Interviewer: What is the target, and where is the site?

Designer: It is a TPM domain-containing protein from Jeotgalibacillus, possibly just one domain of it. The site takes in a helix near the start of the chain, the following loop and helix, and a patch near the far end. Nothing here rests on binding measurements: structures and outcomes alike are computed.

Interviewer: The target sequence is: MNASGMLRGYASKAMPNDAYFAHVTKTMEKQLKQWDSDYELFVNTTDGYRIAVLLGEKRYASALSVEEWDTLQQNAPFSVDRAIWQQLQEQGLEVKTGFGDYIEKVFGGFMSN

The starting design, a 76-residue minibinder, is: GLSPETVAAIEPLLENMGEHADEYEDLYLAVRYSGDAERALSLFRAVAAEWSPEDRRVAEEFIRKVRRLVREDRAQ

Predicted complex (target, then binder):
């Protein structure tokens, strides 16, 4: 884990779940819009952490319970990002090269300690 | 955490951070939400250590500003 991941992890462990969800979804929306400006991202926190991603007629969804979210948020940097992206990818969302090294950090691994 | 006034003072400093914007955002979140701003600043300095000399100078200036604002927040 490089210093960048350590800093992100320090921030995430300190943040309330809802604040971190807002941060992660903002980051994901930035990434989606970079790939195609027609992507739209919608969120709902009424019952767990839910995301809908739309591109024209294509629709993708992600959901994590509060308990799953908190466990992932406390586990490692980018762990919630990876869970969400994996759920979207399983539904056919094309994951491409991202801004900076964001996608590499999400999928390239994480330090467990 | 930090008072709303101190948060409002730090947020404008994040504008136009160029290619390092995400790292500055991570620092801001760590400072805002942790009880130990000095540890967050120390991690950020390690992040910036691989940056160009000019970017390191900008990072050190940012560190000084944030540290001052945090100290002023604690004095209230």
């Amino acid at each position: 884990m490089n210093a960048s991941g350590m800093l992100r992890g320090y921030a995430s462990k300190a943040m309330p779940n809802d604040a971190y969800f807002a941060h992660v979804t903002k980051t994901m929306e930035k990434q989606l819009k970079q790939w195609d400006s027609d992507y739209e991202l919608f969120v709902n926190t009424t019952d767990g952490y839910r995301i809908a991603v739309l591109l024209g007629e294509k629709r993708y969804a992600s959901a994590l319970s509060v308990e799953e979210w908190d466990t992932l948020q406390q586990n490692a940097p980018f762990s919630v990002d990876r869970a969400i992206w994996q759920q979207l990818q399983e539904q056919g969302l094309e994951v491409k090269t991202g801004f900076g090294d964001y996608i590499e950090k999400v999928f390239g691994g994480f330090m467990s300690n | 955490g930090l008072s709303p006034e101190t948060v409002a003072a730090i947020e404008p400093l994040l504008e136009n951070m160029g290619e390092h914007a995400d790292e500055y955002e991570d620092l801001y979140l760590a400072v805002r939400y942790s009880g130990d701003a000095e540890r967050a600043l120390s991690l950020f300095r390690a992040v910036a250590a691989e940056w160009s000399p000019e970017d390191r100078r900008v990072a050190e200036e940012f560190i000084r500003k944030v540290r001052r604002l945090v100290r002023e927040d604690r004095a209230q």

The binder meets the site with its second and third helices. We begin in the third, with lysine in place of Arg39, which lies against the target's Tyr10.

Designer: Predicted affinity rises, and this becomes the running best. Lys39 keeps both the positive charge and the contact with Tyr10. Its slimmer tip may sit more easily beside the ring, though the contacts show no difference.

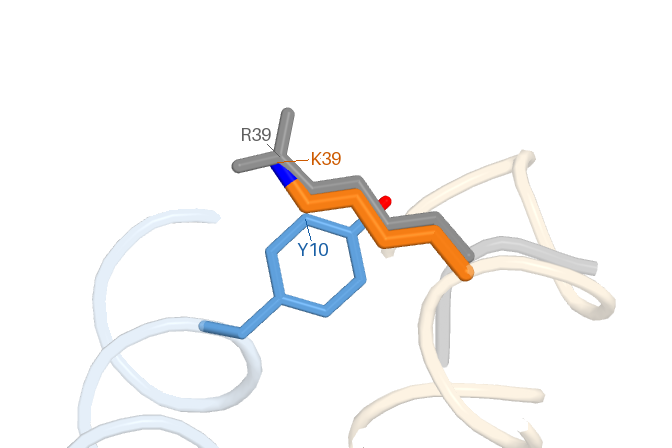
Lysine in place of Arg39 beside target Tyr10, with the old side chain gray, the new one orange and target residues blue. Only one of the repeated predictions is pictured each time, with dashes for its possible hydrogen bonds; a bond that most other predictions lack is treated as absent in the text.

Interviewer: Along the same helix, Val47 touches the target's Ala3, Ser4 and Leu7. What about glutamate in place of Val47?

Designer: The prediction is essentially level, so valine stays. Glu47 keeps Ala3 and trades the other packing for hydrogen bonds to the backbone of target Gly5 and Leu7. Those may only repay the lost packing and the cost of drawing a charge out of water.

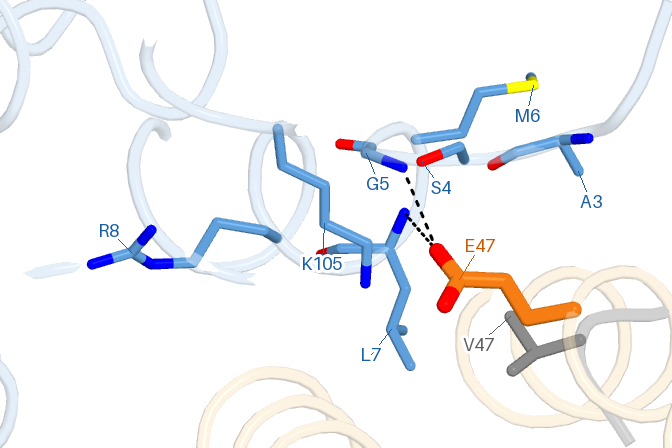
Glutamate in place of Val47, with the target stretch from Ala3 to Arg8 and Lys105.

Interviewer: Now the second helix: histidine in place of Leu29, and phenylalanine in place of Tyr33. The leucine meets target Met15 and His23, the tyrosine Ala14, Met15 and Pro16.

Designer: Predicted binding hardly moves, and neither edit is kept. Both new residues retain the old partners, and Phe33 also reaches target Ala19. The tyrosine's hydroxyl may be dispensable, although opposing effects could be cancelling.

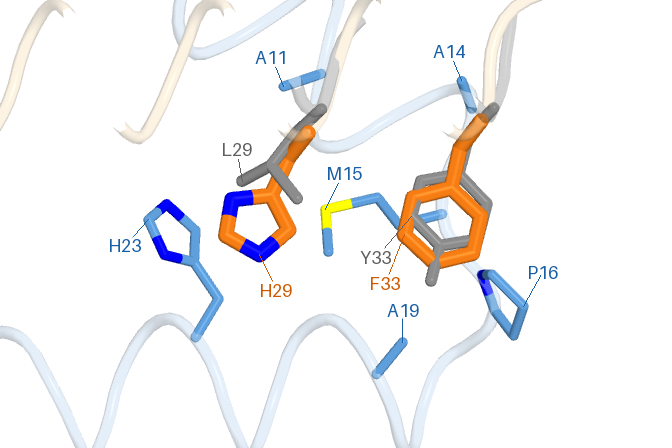
Histidine in place of Leu29 and phenylalanine in place of Tyr33, near target Ala14, Met15, Pro16, Ala19 and His23.

Interviewer: Also in the second helix, Asp26 rests against the target's Leu7 and Arg8. How does proline in place of Asp26 fare?

Designer: The calculation disfavors it. Pro26 touches only Leu7, and binder Val47 loses its contact with that leucine. Proline offers no charge to Arg8 and lacks the backbone NH that a helix uses for hydrogen bonding, so it probably disturbs the local fit.

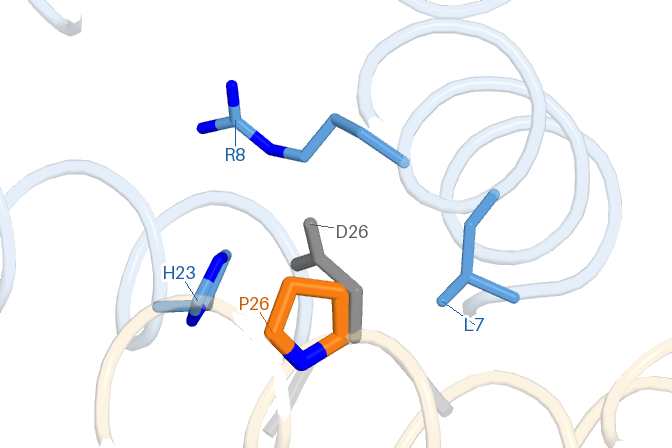
Proline in place of Asp26, with target Leu7, Arg8 and His23.

Interviewer: In the third helix, Leu43 nestles among target Met6, Leu7 and Tyr10. Take tyrosine in place of Leu43.

Designer: Predicted affinity falls, so leucine stays. Tyr43 has the same neighbors, which leaves the loss unexplained by contacts. A rigid ring with a polar tip may fit this greasy patch less well.

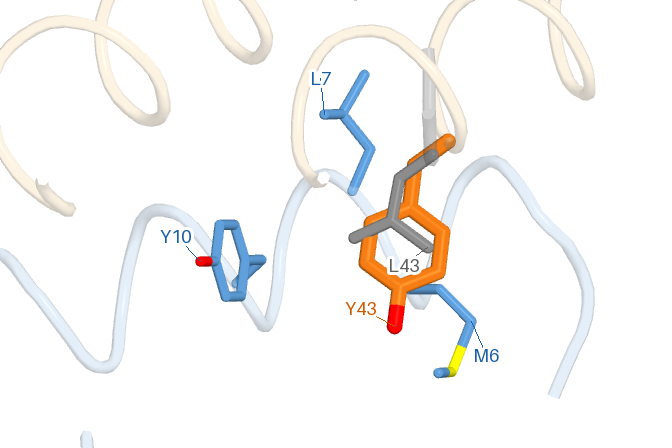
Tyrosine in place of Leu43, among target Met6, Leu7 and Tyr10.

Interviewer: Back to the aspartate beside the target's Leu7 and Arg8: tyrosine in place of Asp26.

Designer: That makes no clear difference to the prediction and is set aside. Tyr26 keeps both partners, reaches target His23 and hydrogen-bonds to Arg8. There is apparently room for a larger residue, but the added contact may just offset giving up a negative charge near arginine.

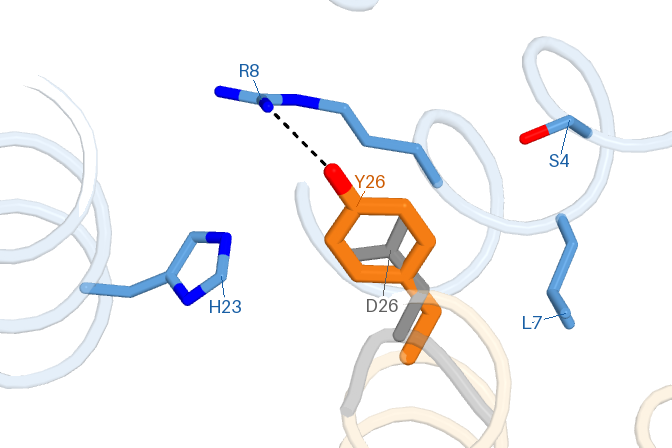
Tyrosine in place of Asp26, near target Ser4, Leu7, Arg8 and His23.

Interviewer: Ala40, in the third helix, sits against target Tyr10. What happens with asparagine in place of Ala40?

Designer: It is expected to hurt, and alanine remains. Asn40 touches target Leu7 instead, while binder Ser34 loses Tyr10 and Val47 loses Leu7. The larger side chain probably unsettles a close fit. Salt bridges appear elsewhere, but don't rescue it.

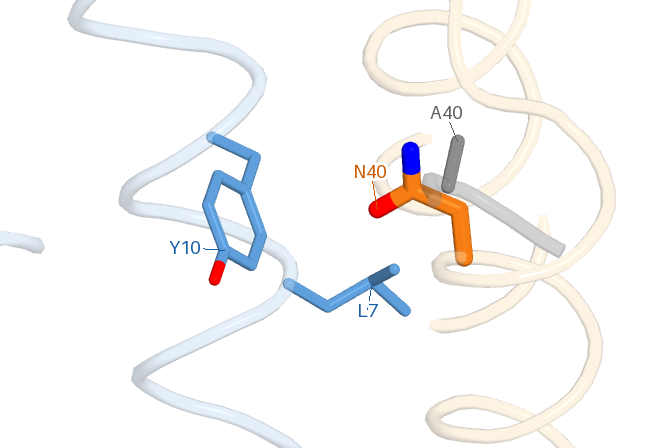
Asparagine in place of Ala40, with target Leu7 and Tyr10.

Interviewer: This round combines lysine in place of Met17 with alanine in place of Val47. The methionine is in a loop, without lasting target contact; the valine meets target Ala3, Ser4 and Leu7.

Designer: The pair is predicted to boost binding, and both edits join the running best. Lys17 makes no lasting contact either, and Ala47 keeps Ala3 and Ser4. Binder Glu23 gains a hydrogen bond to target Ser4 and a salt bridge with Lys105, while binder Asp26 pairs with Arg8. A smaller residue might let the helices settle closer, but neither edit can be credited alone, and those salt bridges also appear in discarded designs.

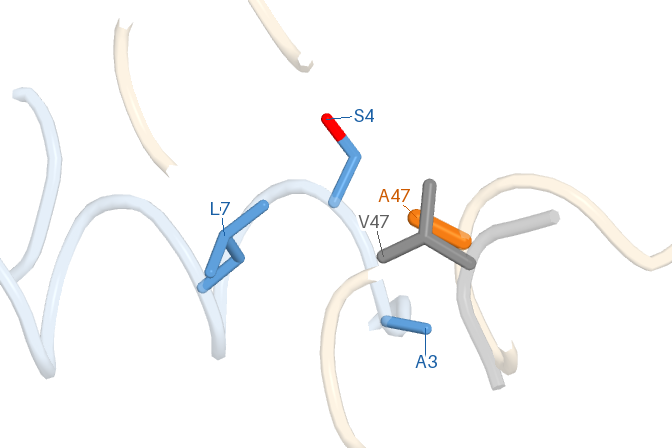
Alanine in place of Val47, near target Ala3, Ser4 and Leu7.

Interviewer: Next is leucine in place of Ser34, a second-helix residue that touches target Tyr10.

Designer: Predicted affinity falls sharply, so serine stays. Leu34 lies against target Ala14 instead, and binder Ala40 loses Tyr10 as well. The likely trouble is bulk displacing the tyrosine from its small neighbors.

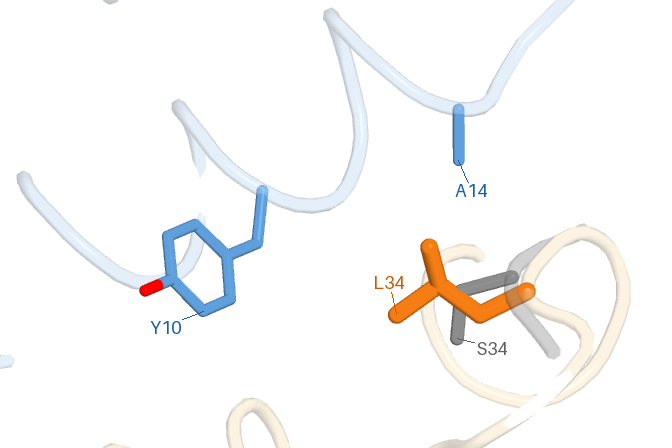
Leucine in place of Ser34, with target Tyr10 and Ala14.

Interviewer: And valine in place of Ala40, again where alanine meets the target's Tyr10?

Designer: It is predicted to diminish binding and is dropped. Val40 still touches Tyr10, but binder Ser34 no longer does. Polar asparagine and nonpolar valine both disturb that contact, which suggests that size is the problem.

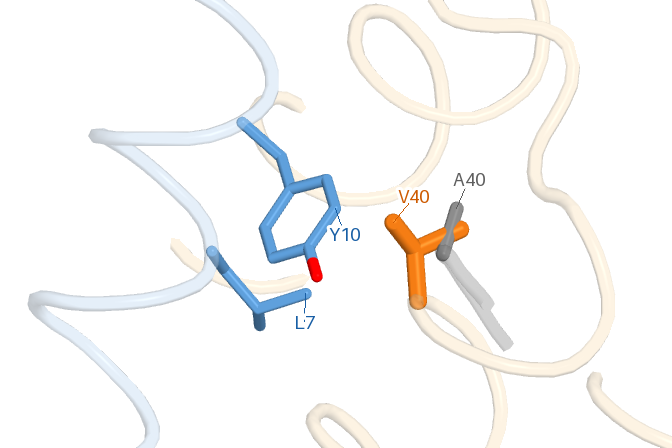
Valine in place of Ala40, beside target Leu7 and Tyr10.

Interviewer: Consider arginine in place of Leu27, in the second helix, with valine in place of Phe44, in the third. The leucine only grazes target Leu7, while the phenylalanine rests against it.

Designer: The calculation strongly disfavors the pair, and both are discarded. It cannot place the binder reliably, so there are no new contacts to interpret. Adding a charge and removing a ring could spoil the nonpolar surface by Leu7 or the binder's own core, but the blame can't be divided.

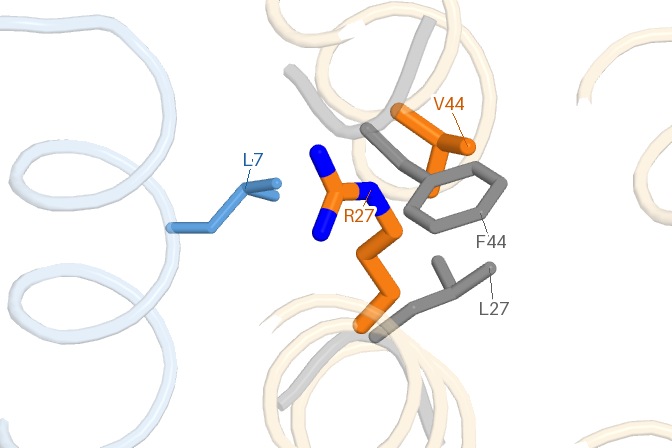
Arginine in place of Leu27 and valine in place of Phe44, with target Leu7.

Interviewer: In the running best, binder Asp26 touches target Leu7 and forms a salt bridge with Arg8. What about glutamate in place of Asp26?

Designer: This is expected to help, and it is carried forward. Glu26 keeps those interactions and also touches and hydrogen-bonds to target His23, although binder Asp22 loses target Phe99. The extra methylene seems to provide reach without sacrificing charge, whereas tyrosine offers the reach alone.

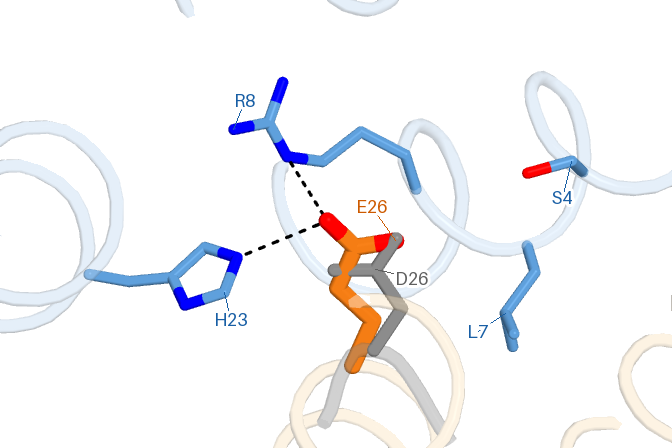
Glutamate in place of Asp26, with target Ser4, Leu7, Arg8 and His23.

Interviewer: Now aspartate in place of Glu23, and aspartate in place of Glu26. Binder Glu23, also in the second helix, bonds to target Ser4 and Lys105, close to the like charge of Asp101. Glu26 engages target Leu7, Arg8 and His23.

Designer: Predicted affinity falls, and both glutamates stay. Asp23 retains its bonds and avoids Asp101. Asp26 keeps the salt bridge and even the hydrogen bond to His23, but loses the packing against that ring. Undoing the previous round may be enough to explain the drop, so the effect of Asp23 is uncertain.

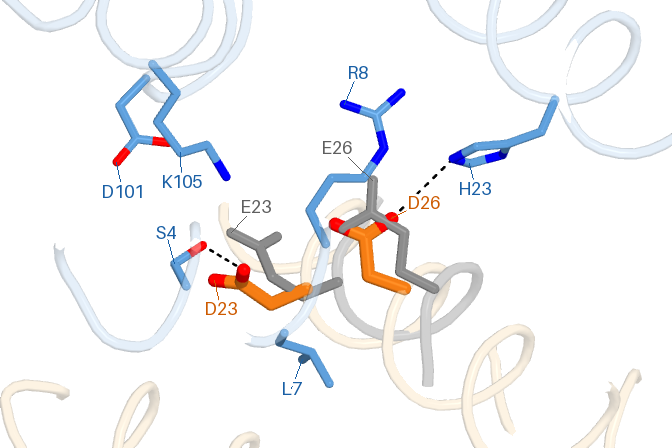
Aspartate in place of both Glu23 and Glu26, near target Ser4, Leu7, Arg8, His23, Asp101 and Lys105.

Interviewer: Binder Glu19, in a loop, just brushes target Phe99 and Gly100. Does glutamine in place of Glu19 matter?

Designer: The predicted effect is neutral, and glutamate stays. Gln19 has no persistent target contact, so this charge at the rim probably contributes little.

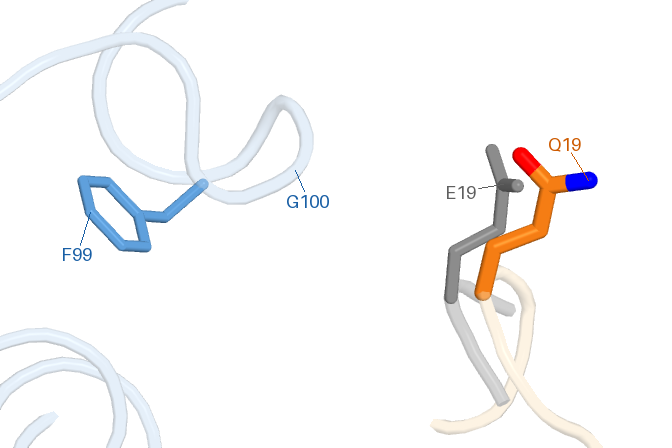
Glutamine in place of Glu19, near target Phe99 and Gly100.

Interviewer: How about leucine in place of Phe44, the ring that lies against the target's Leu7?

Designer: That is disfavored by the calculation, so phenylalanine remains. Leu44 hardly reaches Leu7, and binder Glu26 loses that contact too, though Leu27 gains it. Being nonpolar seems insufficient here; the ring's size probably matters, which also fits the earlier pair containing valine.

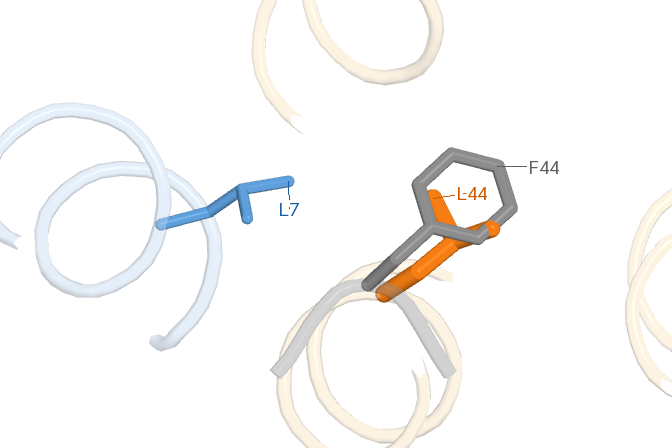
Leucine in place of Phe44, beside target Leu7.

Interviewer: Take isoleucine in place of Leu43, with arginine in place of Ala47. The leucine contacts target Met6, Leu7 and Tyr10, the alanine Ala3 and Ser4.

Designer: Together they are expected to hurt considerably, and neither is kept. Ile43 gains Ala3 but loses Tyr10. Arg47 keeps the alanine's partners, while binder Glu23 loses its bonds to target Ser4 and Lys105. The altered branching, the long positive side chain, or both could be shifting the binder.

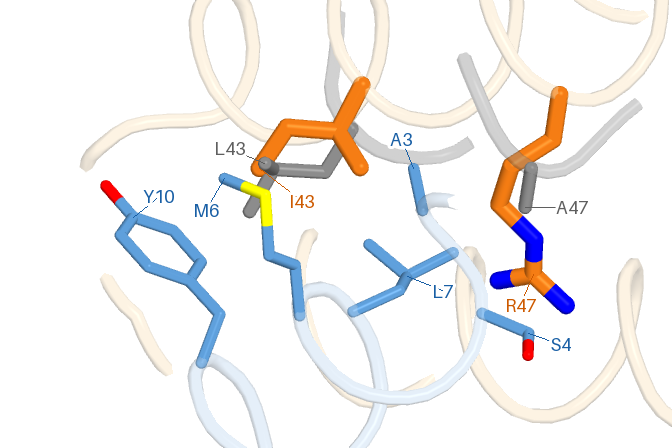
Isoleucine in place of Leu43 and arginine in place of Ala47, with target Ala3, Ser4, Met6, Leu7 and Tyr10.

Interviewer: And isoleucine in place of Leu29, which sits against the target's Met15 and His23?

Designer: It is predicted to diminish binding greatly, so leucine stays. Ile29 keeps both partners and adds target Ala11, while binder Tyr33 loses Ala19. That hardly explains so large a drop. Isoleucine branches right next to the backbone, unlike leucine or the histidine tolerated in an earlier pair, and may fit the helix or the interface awkwardly.

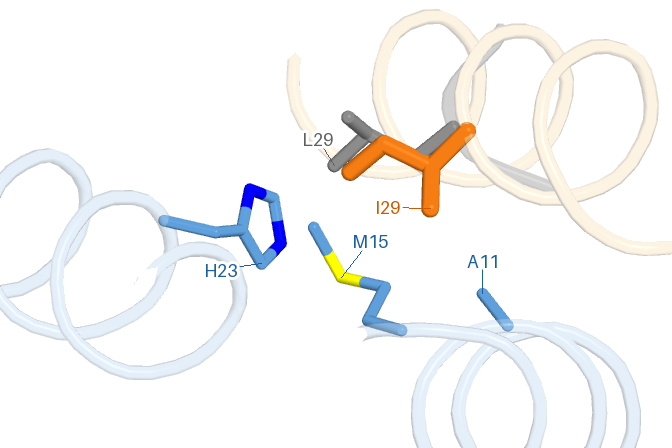
Isoleucine in place of Leu29, among target Ala11, Met15 and His23.

Interviewer: Which design comes out best overall?

Designer: The one carrying Lys17, Glu26, Lys39 and Ala47. Its predicted binding is far better than the starting design's, and its interface is modelled with confidence.

Its sequence is: GLSPETVAAIEPLLENKGEHADEYEELYLAVRYSGDAEKALSLFRAAAAEWSPEDRRVAEEFIRKVRRLVREDRAQ

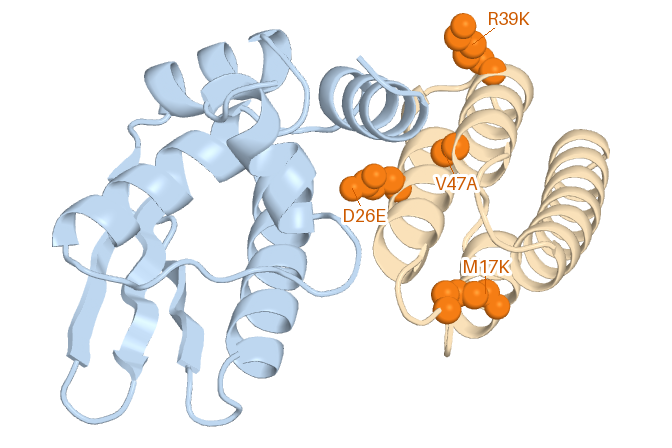
The final complex, with the target pale blue, the binder pale orange and side chains that differ from the start as orange spheres.

Interviewer: So what does this target want from a binder?

Designer: The predictions favor a close fit around target Leu7 and Tyr10. On the binder, that means the ring of Phe44 against Leu7, Leu43 touching both, and small residues at 34 and 40 beside Tyr10, with lysine preferred to arginine at 39. Leu29 and an aromatic residue at 33 cover target Met15 and its neighbors. Alanine suits position 47, though its benefit is seen only alongside Lys17.

Around that center, they favor glutamate at binder position 26, spanning target Arg8 and His23. Binder Asp22, Glu23 and Glu25 pair with target Lys30, Lys105 and Lys26 respectively, though their individual worth is not established.

The calculations argue against added bulk at binder positions 34 and 40, proline at 26, isoleucine at 29, tyrosine at 43 and a smaller residue at 44. They also disfavor Arg27 with Val44, and Ile43 with Arg47. Extra contacts count for little in these predictions when the fit around Leu7 and Tyr10 suffers.